The target is an acylphosphatase from Cyanophyceae.

Target sequence: MEQIRAVVHGVVQGVGFRYHTRHTAQQLGVKGFVRNQPDGTVEIVAVGTSDQLNSLLDWANQGPVSAQVTKVEVDPHTGSAHFDDFTIER

Starting minibinder: MSEKDYELLAEQEVERKGKTVTLYIYYNKKKSRFRIKYYDPKGKLLREIYILKGEKKDAKKIAREMIEKEFDKVIKKLQ

In silico complex, binder last:
């Protein structure tokens, strides 16, 4: 299992990004959360296998049809947080 | 999805402030996207950045920008 933190830039808030991220993560079996950040980006913290996380990132690079994703920054997440589900956080 | 759609365009070792990081720049021609990976000298992945629009000819410009903008963030991950 791996953990990543991804920050998604572009026209990504107010376009259903968080809802579709949670839906996709739940279908993939990825745990963690998604939230809007005050700077207009979307933050994703995700735990899963390498294949699951790559699939989630492939989706996030595109986003929902109303989004315009311009950049995604991905860092290995070194926290020890435990997640039982994938949620939308405030 | 296939990571094999990304071709390696550049590999650049950067040494500044006594720290060394290797930058790999990949390009996906079908989707017109860059993927940039930063590694420490031991081969540990420190950071990835996807630039979701660009042309292959911009690779040198992207490399300079990624070094100038990201180096300080990346070296904070070295211990």
């Amino acid at each position: 299992m791996e953990q990543i933190r991804a920050v998604v830039h572009g026209v990504v808030q107010g376009v259903g990004f968080r809802y579709h991220t949670r839906h996709t993560a739940q279908q993939l079996g990825v745990k963690g959360f998604v939230r809007n950040q005050p700077d207009g980006t979307v933050e994703i913290v995700a735990v899963g296998t390498s294949d699951q996380l790559n699939s989630l990132l492939d989706w996030a690079n595109q986003g929902p049809v109303s989004a315009q994703v311009t950049k995604v920054e991905v860092d290995p997440h070194t926290g020890s947080a435990h997640f039982d589900d994938f949620t939308i956080e405030r | 999805m296939s990571e094999k759609d990304y071709e390696l365009l550049a590999e650049q070792e950067v040494e500044r402030k006594g720290k060394t990081v290797t930058l790999y720049i990949y390009y996906n021609k079908k989707k017109s996207r860059f993927r940039i990976k930063y590694y420490d000298p031991k081969g540990k992945l420190l950071r990835e950045i996807y630039i979701l629009k660009g042309e292959k000819k911009d690779a040198k410009k992207i490399a300079r920008e990624m070094i100038e903008k990201e180096f300080d963030k990346v070296i904070k991950k070295l211990q």

All structures and effects described here come from a model's predictions, and none is measured.

The first design applies Ile49Glu+Glu70His to the starting binder, the initial template. Binder Ile49, on strand 4, packs against target Lys71, and binder Glu70, on a helix, sits near the like-charged target Glu73. The predicted effect is strongly negative, and the model cannot place the binder reliably. Losing isoleucine's nonpolar contact with the lysine's carbon chain may be responsible, though the two mutations cannot be separated.

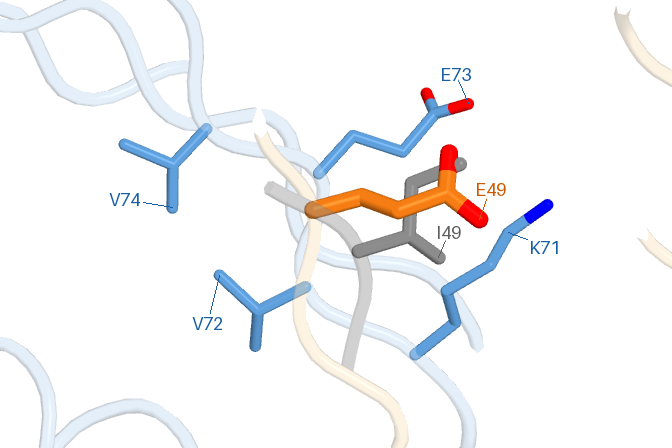
Ile49Glu beside target Lys71 to Val74, with the old side chain gray, the new one orange and target residues blue. Each close-up shows one of several predicted models, with close polar atoms joined by dashes; the discussion ignores those that don't recur across predictions.

Glu48Ser+Ile49Thr changes the same binder strand, where Glu48 pairs backbone to backbone with target Val74 and Ile49 rests on target Lys71. This design scores far below the template, with no dependable binding mode. Serine could still make the backbone bond, so suspicion falls again on a more polar position 49, or on a less stable strand.

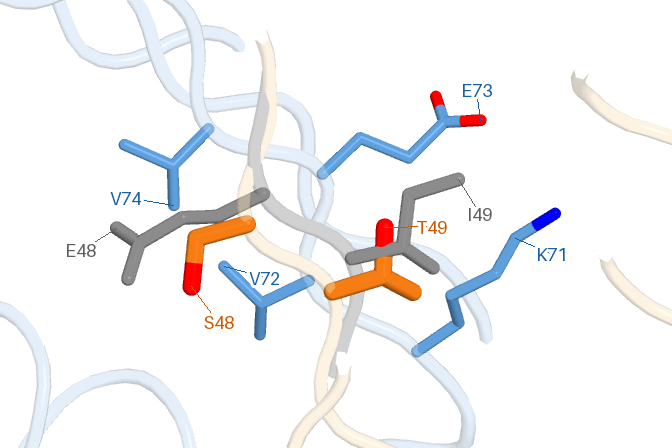
Glu48Ser+Ile49Thr with target Lys71, Val72, Glu73 and Val74.

In Leu45Arg+Arg47Leu, the binder's original Leu45 grazes target Pro76, while its Arg47 forms salt bridges with target Glu73 and Asp75. The result is less likely to bind, by the model. Arg45 packs on Pro76, but Leu47 only brushes target Val74 and Pro76. The lost salt bridges probably outweigh the added packing.

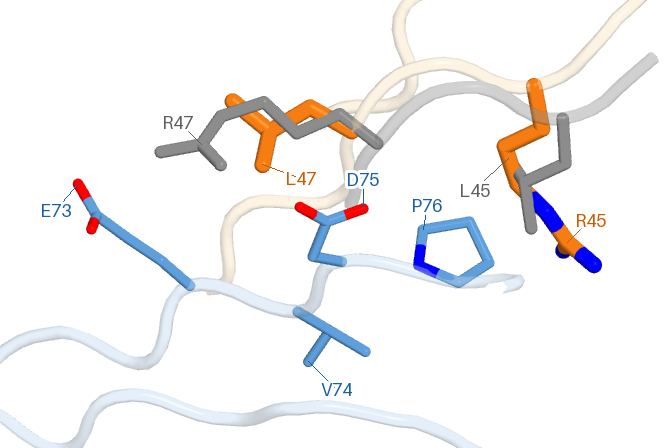
Leu45Arg+Arg47Leu with target Glu73, Val74, Asp75 and Pro76.

Met1Tyr+Tyr50Arg replaces binder Met1, which lies against target Asp58, and binder Tyr50, which packs on target Asn61, Val72 and Val74 and pairs with the Val72 backbone. Binding becomes much less likely, by the model, and the docking is uncertain. A flexible, charged arginine is plausibly a poor substitute for a ring lying over two valines, although Tyr1 may contribute.

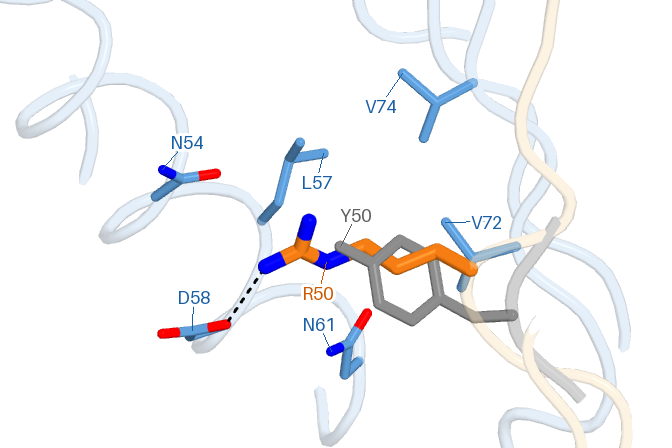
Tyr50Arg among target Asn54, Leu57, Asp58, Asn61, Val72 and Val74.

Next is Glu3Gln+Arg47Lys. Binder Glu3 hydrogen-bonds to target Asn54, and binder Arg47 bridges target Glu73 and Asp75. The predicted effect is positive, and this design becomes the template. Gln3 packs on Asn54 and hydrogen-bonds to target Asp58, while Lys47 keeps only the Glu73 bridge. Removing a negative charge near Asp58 may help, and one salt bridge from position 47 appears sufficient.

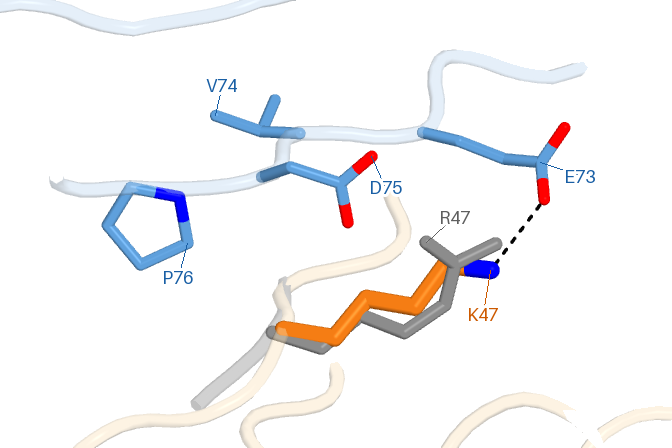
Arg47Lys with target Glu73, Val74, Asp75 and Pro76.

Glu48Trp+Leu52Asn alters both ends of the paired segment. Binder Glu48 offers only its backbone bond to target Val74, while binder Leu52, in the loop after the strand, packs on target Asn61, Val69 and Thr70 and pairs with the Thr70 backbone. The design scores above the template and replaces it. Both backbone pairings survive. Trp48 covers target Leu57, Val74 and Pro76, and Asn52 hydrogen-bonds to the Asn61 side chain and the backbones of Asn61 and Val69. A large ring on a nonpolar patch and an amide among polar groups could each explain the gain.

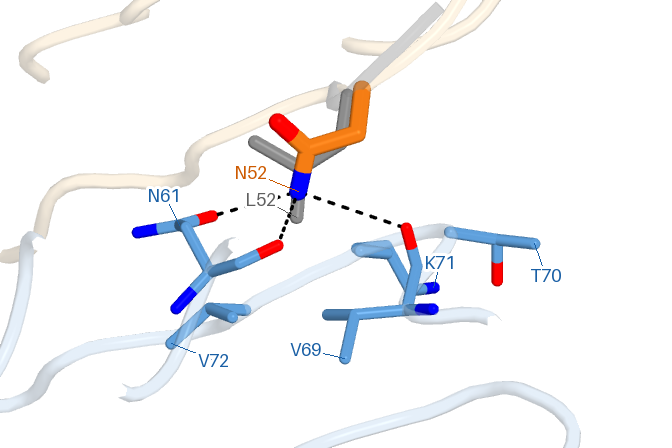
Leu52Asn with target Asn61 and Val69 to Val72.

Trp48Met+Tyr50Asp replaces two binder aromatics: Trp48 on target Leu57, Val74 and Pro76, and Tyr50, now on target Leu57, Asn61, Val72 and Val74. The predicted effect is negative. Met48 packs only on Val74, and Asp50 hydrogen-bonds to Asn61 but leaves the nonpolar residues. Backbone pairing holds, which suggests that it cannot make up for lost hydrophobic cover.

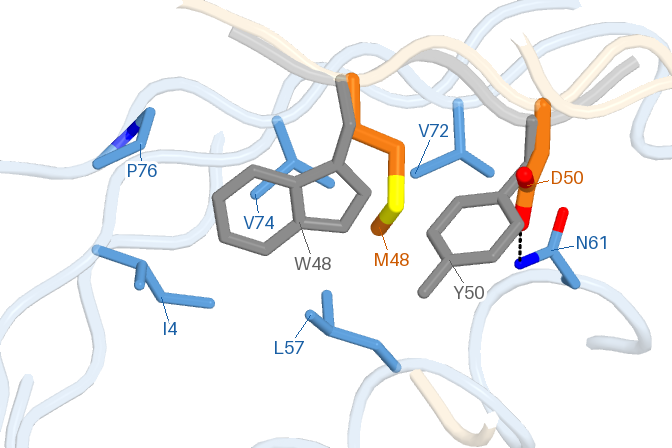
Trp48Met+Tyr50Asp with target Ile4, Leu57, Asn61, Val72, Val74 and Pro76.

With Gln3Ala+Arg33Leu, the binder gives up Gln3, which rests on target Asn54, and Arg33, which reaches from strand 3 to target Asn61. This design falls below the template in score. Ala3 makes no lasting contact, while Leu33 still packs on Asn61. Long polar side chains may suit this polar target helix better.

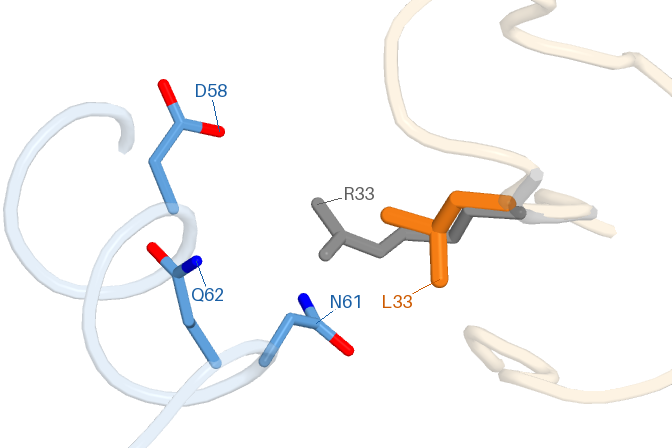
Arg33Leu with target Asp58, Asn61 and Gln62.

Lys47Glu+Lys73Tyr mutates two binder lysines, both salt-bridged to target Glu73. By the model, the design is less likely to bind. Glu47 sits close to the like-charged target Asp75, to which binder Tyr73 makes a hydrogen bond. Trading two attractive pairs for a repulsion probably costs more than that bond returns.

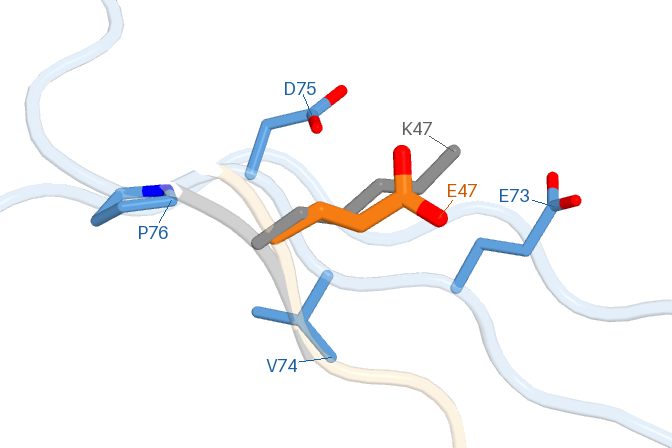
Lys47Glu with target Glu73, Val74, Asp75 and Pro76.

In Ile51Thr+Asn52Ser, the outgoing binder Ile51 packs on target Lys71, and Asn52 bonds to target Asn61, Val69 and Thr70. The pair has a negative predicted effect. Thr51 only skims Thr70, while Ser52 keeps its packing and backbone bond there but loses the other hydrogen bonds. Both side chains seem too short for their predecessors' contacts.

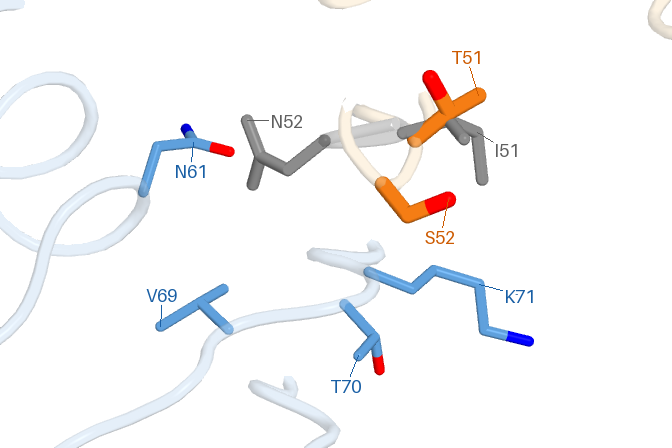
Ile51Thr+Asn52Ser with target Asn61, Val69, Thr70 and Lys71.

Arg33Lys+Ile51Arg changes the binder residues that pack on target Asn61 and Lys71, respectively. It scores far below the template, and no trustworthy complex emerges. Arg51 would replace a nonpolar contact with a like charge beside Lys71, a plausible cause, but Lys33 may share the blame.

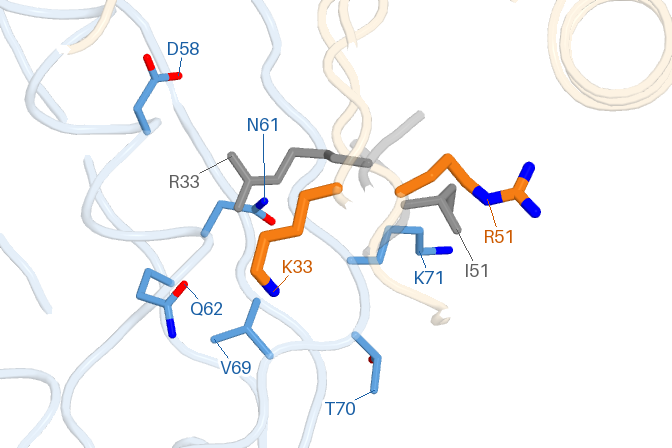
Arg33Lys+Ile51Arg with target Asp58, Asn61, Gln62 and Val69 to Lys71.

Glu11Lys+Lys53Arg involves binder residues on strand 1 and in a loop, neither in steady contact with the target. The design is more likely to bind, by the model, and becomes the template. Neither new side chain settles on the target, so contacts do not explain the gain. Added positive charge might complement the acidic site from a distance.

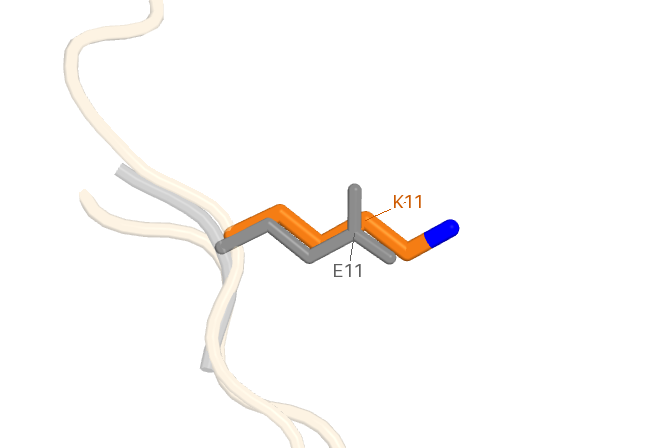
Glu11Lys, with no target residue near enough to be drawn.

Arg33Gly+Glu70Gln follows. Binder Arg33 packs on target Asn61, and binder Glu70, though near target Glu73, now forms a salt bridge with target Lys71. The predicted effect is strongly negative. Gly33 loses contact, Gln70 hydrogen-bonds to Glu73, and binder Lys73 loses its bridge to Glu73, although binder Lys47 gains one to target Asp75. Glycine may loosen the binder's sheet, and the lost Lys71 bridge may also matter.

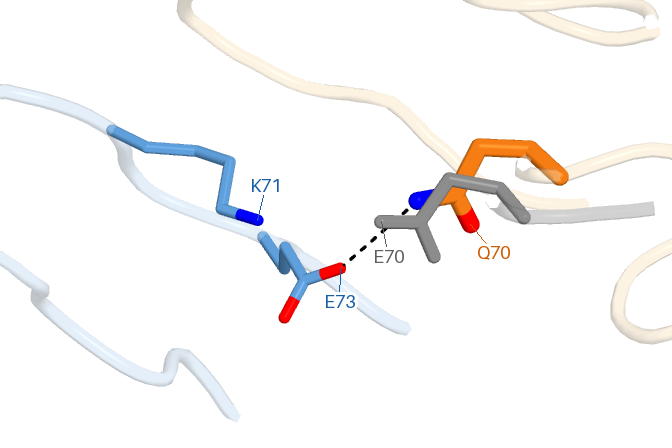
Glu70Gln with target Lys71 and Glu73.

Tyr50Asp+Gly54Pro combines binder Tyr50, lying on target Leu57, Asn61, Val72 and Val74, with a binder loop glycine that has no stable target contact. It scores below the template. Pro54 stays off the interface, and Asp50 keeps to Asn61 and the Val72 backbone. The missing ring is the likelier cause, though proline could strain the loop.

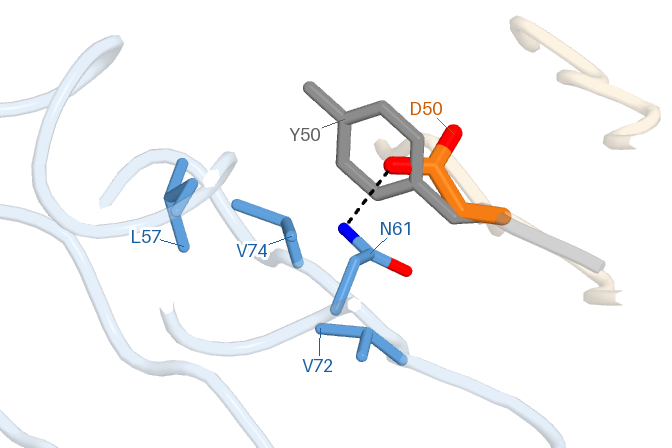
Tyr50Asp with target Leu57, Asn61, Val72 and Val74.

Lys19Arg+Tyr50Asp pairs that same tyrosine mutation with one at binder Lys19, a strand 2 residue off the interface. The model rates binding as less likely. Arg19 makes no steady contact, and Asp50 again abandons the target's leucine and valines. With so conservative a partner mutation, the evidence points toward position 50.

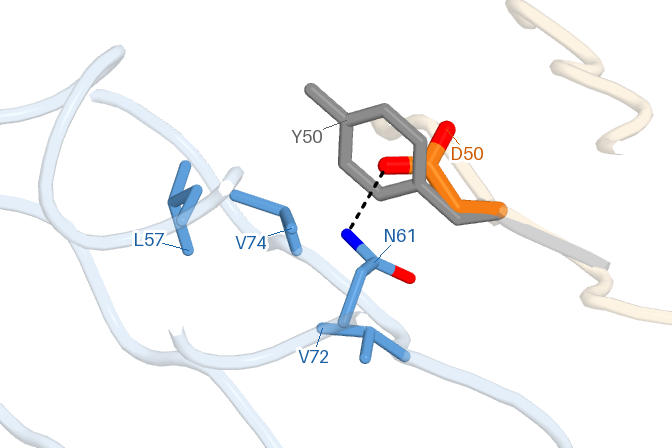
Tyr50Asp beside target Leu57, Asn61, Val72 and Val74.

Asp40Asn+Tyr50Asp changes a binder loop residue with no regular target contact, together with the tyrosine over target Val72 and Val74. The predicted effect is negative. Asn40 remains uninvolved, and Asp50 bonds to target Asn61 as before. Similar losses with different partners suggest that this hydrogen bond cannot replace the ring's packing.

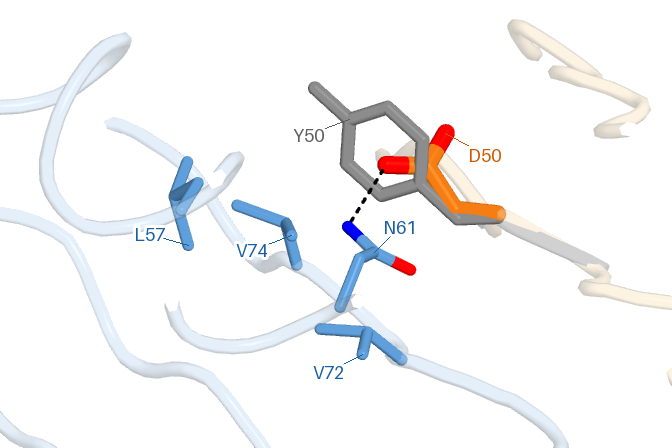
Tyr50Asp facing target Leu57, Asn61, Val72 and Val74.

Trp48Met+Tyr50Asp returns on the current template, where both binder rings still cover the target patch around Leu57 and Val74. It scores below the template here too. Met48 reaches only Val74 and Asp50 turns to target Asn61, so reduced nonpolar packing remains the likely reason.

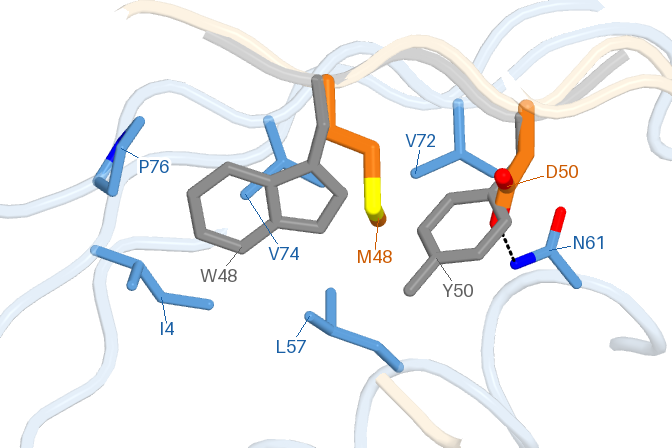
Trp48Met+Tyr50Asp among target Ile4, Leu57, Asn61, Val72, Val74 and Pro76.

Arg33Lys+Tyr50Leu replaces two binder residues that touch target Asn61, with Tyr50 also spanning target Leu57, Val72 and Val74. This design is far less likely to bind, by the model. Lys33 hydrogen-bonds to target Gln62, and Leu50 keeps the tyrosine's contacts except Val74. Binder Trp48 also loses target Pro76, and binder Asn52 loses its hydrogen bond to the Asn61 side chain. Hydrophobicity alone may not suffice at 50, but both designs carrying Lys33 fall sharply, so losing Arg33 could matter as much.

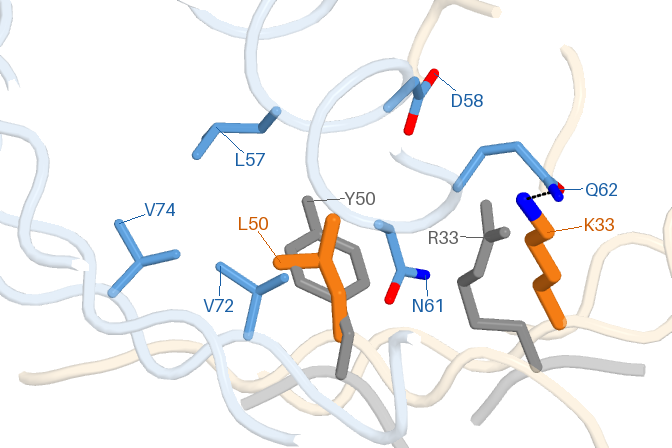
Arg33Lys+Tyr50Leu with target Leu57, Asp58, Asn61, Gln62, Val72 and Val74.

The best design carries Glu3Gln+Glu11Lys+Arg47Lys+Glu48Trp+Leu52Asn+Lys53Arg. It scores far above the starting binder, and its modelled interface is confident.

Final sequence: MSQKDYELLAKQEVERKGKTVTLYIYYNKKKSRFRIKYYDPKGKLLKWIYINRGEKKDAKKIAREMIEKEFDKVIKKLQ

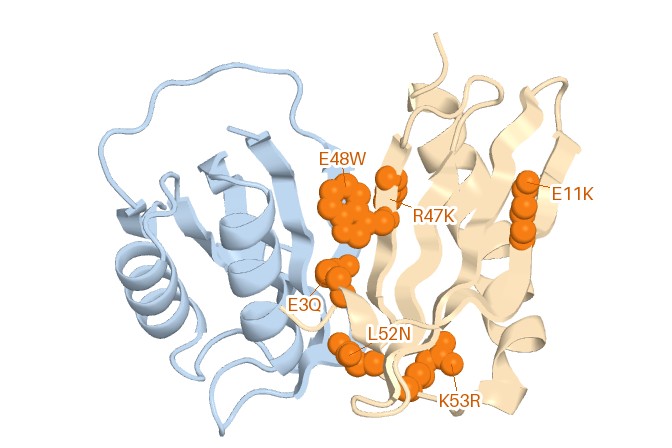
The final complex, with the target pale blue, the binder pale orange and side chains that differ from the start as orange spheres.

The predictions favor a binder that extends the target's sheet, pairing the backbones of binder residues 48, 50 and 52 with target Val74, Val72 and Thr70. They favor large aromatics at 48 and 50 over target Leu57, Val72, Val74 and Pro76, isoleucines at 49 and 51 against target Lys71, and asparagine at 52 for hydrogen bonds to target Asn61 and Val69. Around this core, the preferred binder has lysines at 47, 73 and 77 facing target Glu73 and Asp75, Glu70 opposite target Lys71, Arg33 on target Asn61, and a neutral amide at 3 beside target Asn54.

The model disfavors smaller or charged replacements for the binder's two rings, polar residues at 49 or 51, loss of positive charge at 47, and every tested replacement of Arg33. Because all mutations come in pairs, these preferences are inferences, best supported where a pattern recurs, as with Tyr50.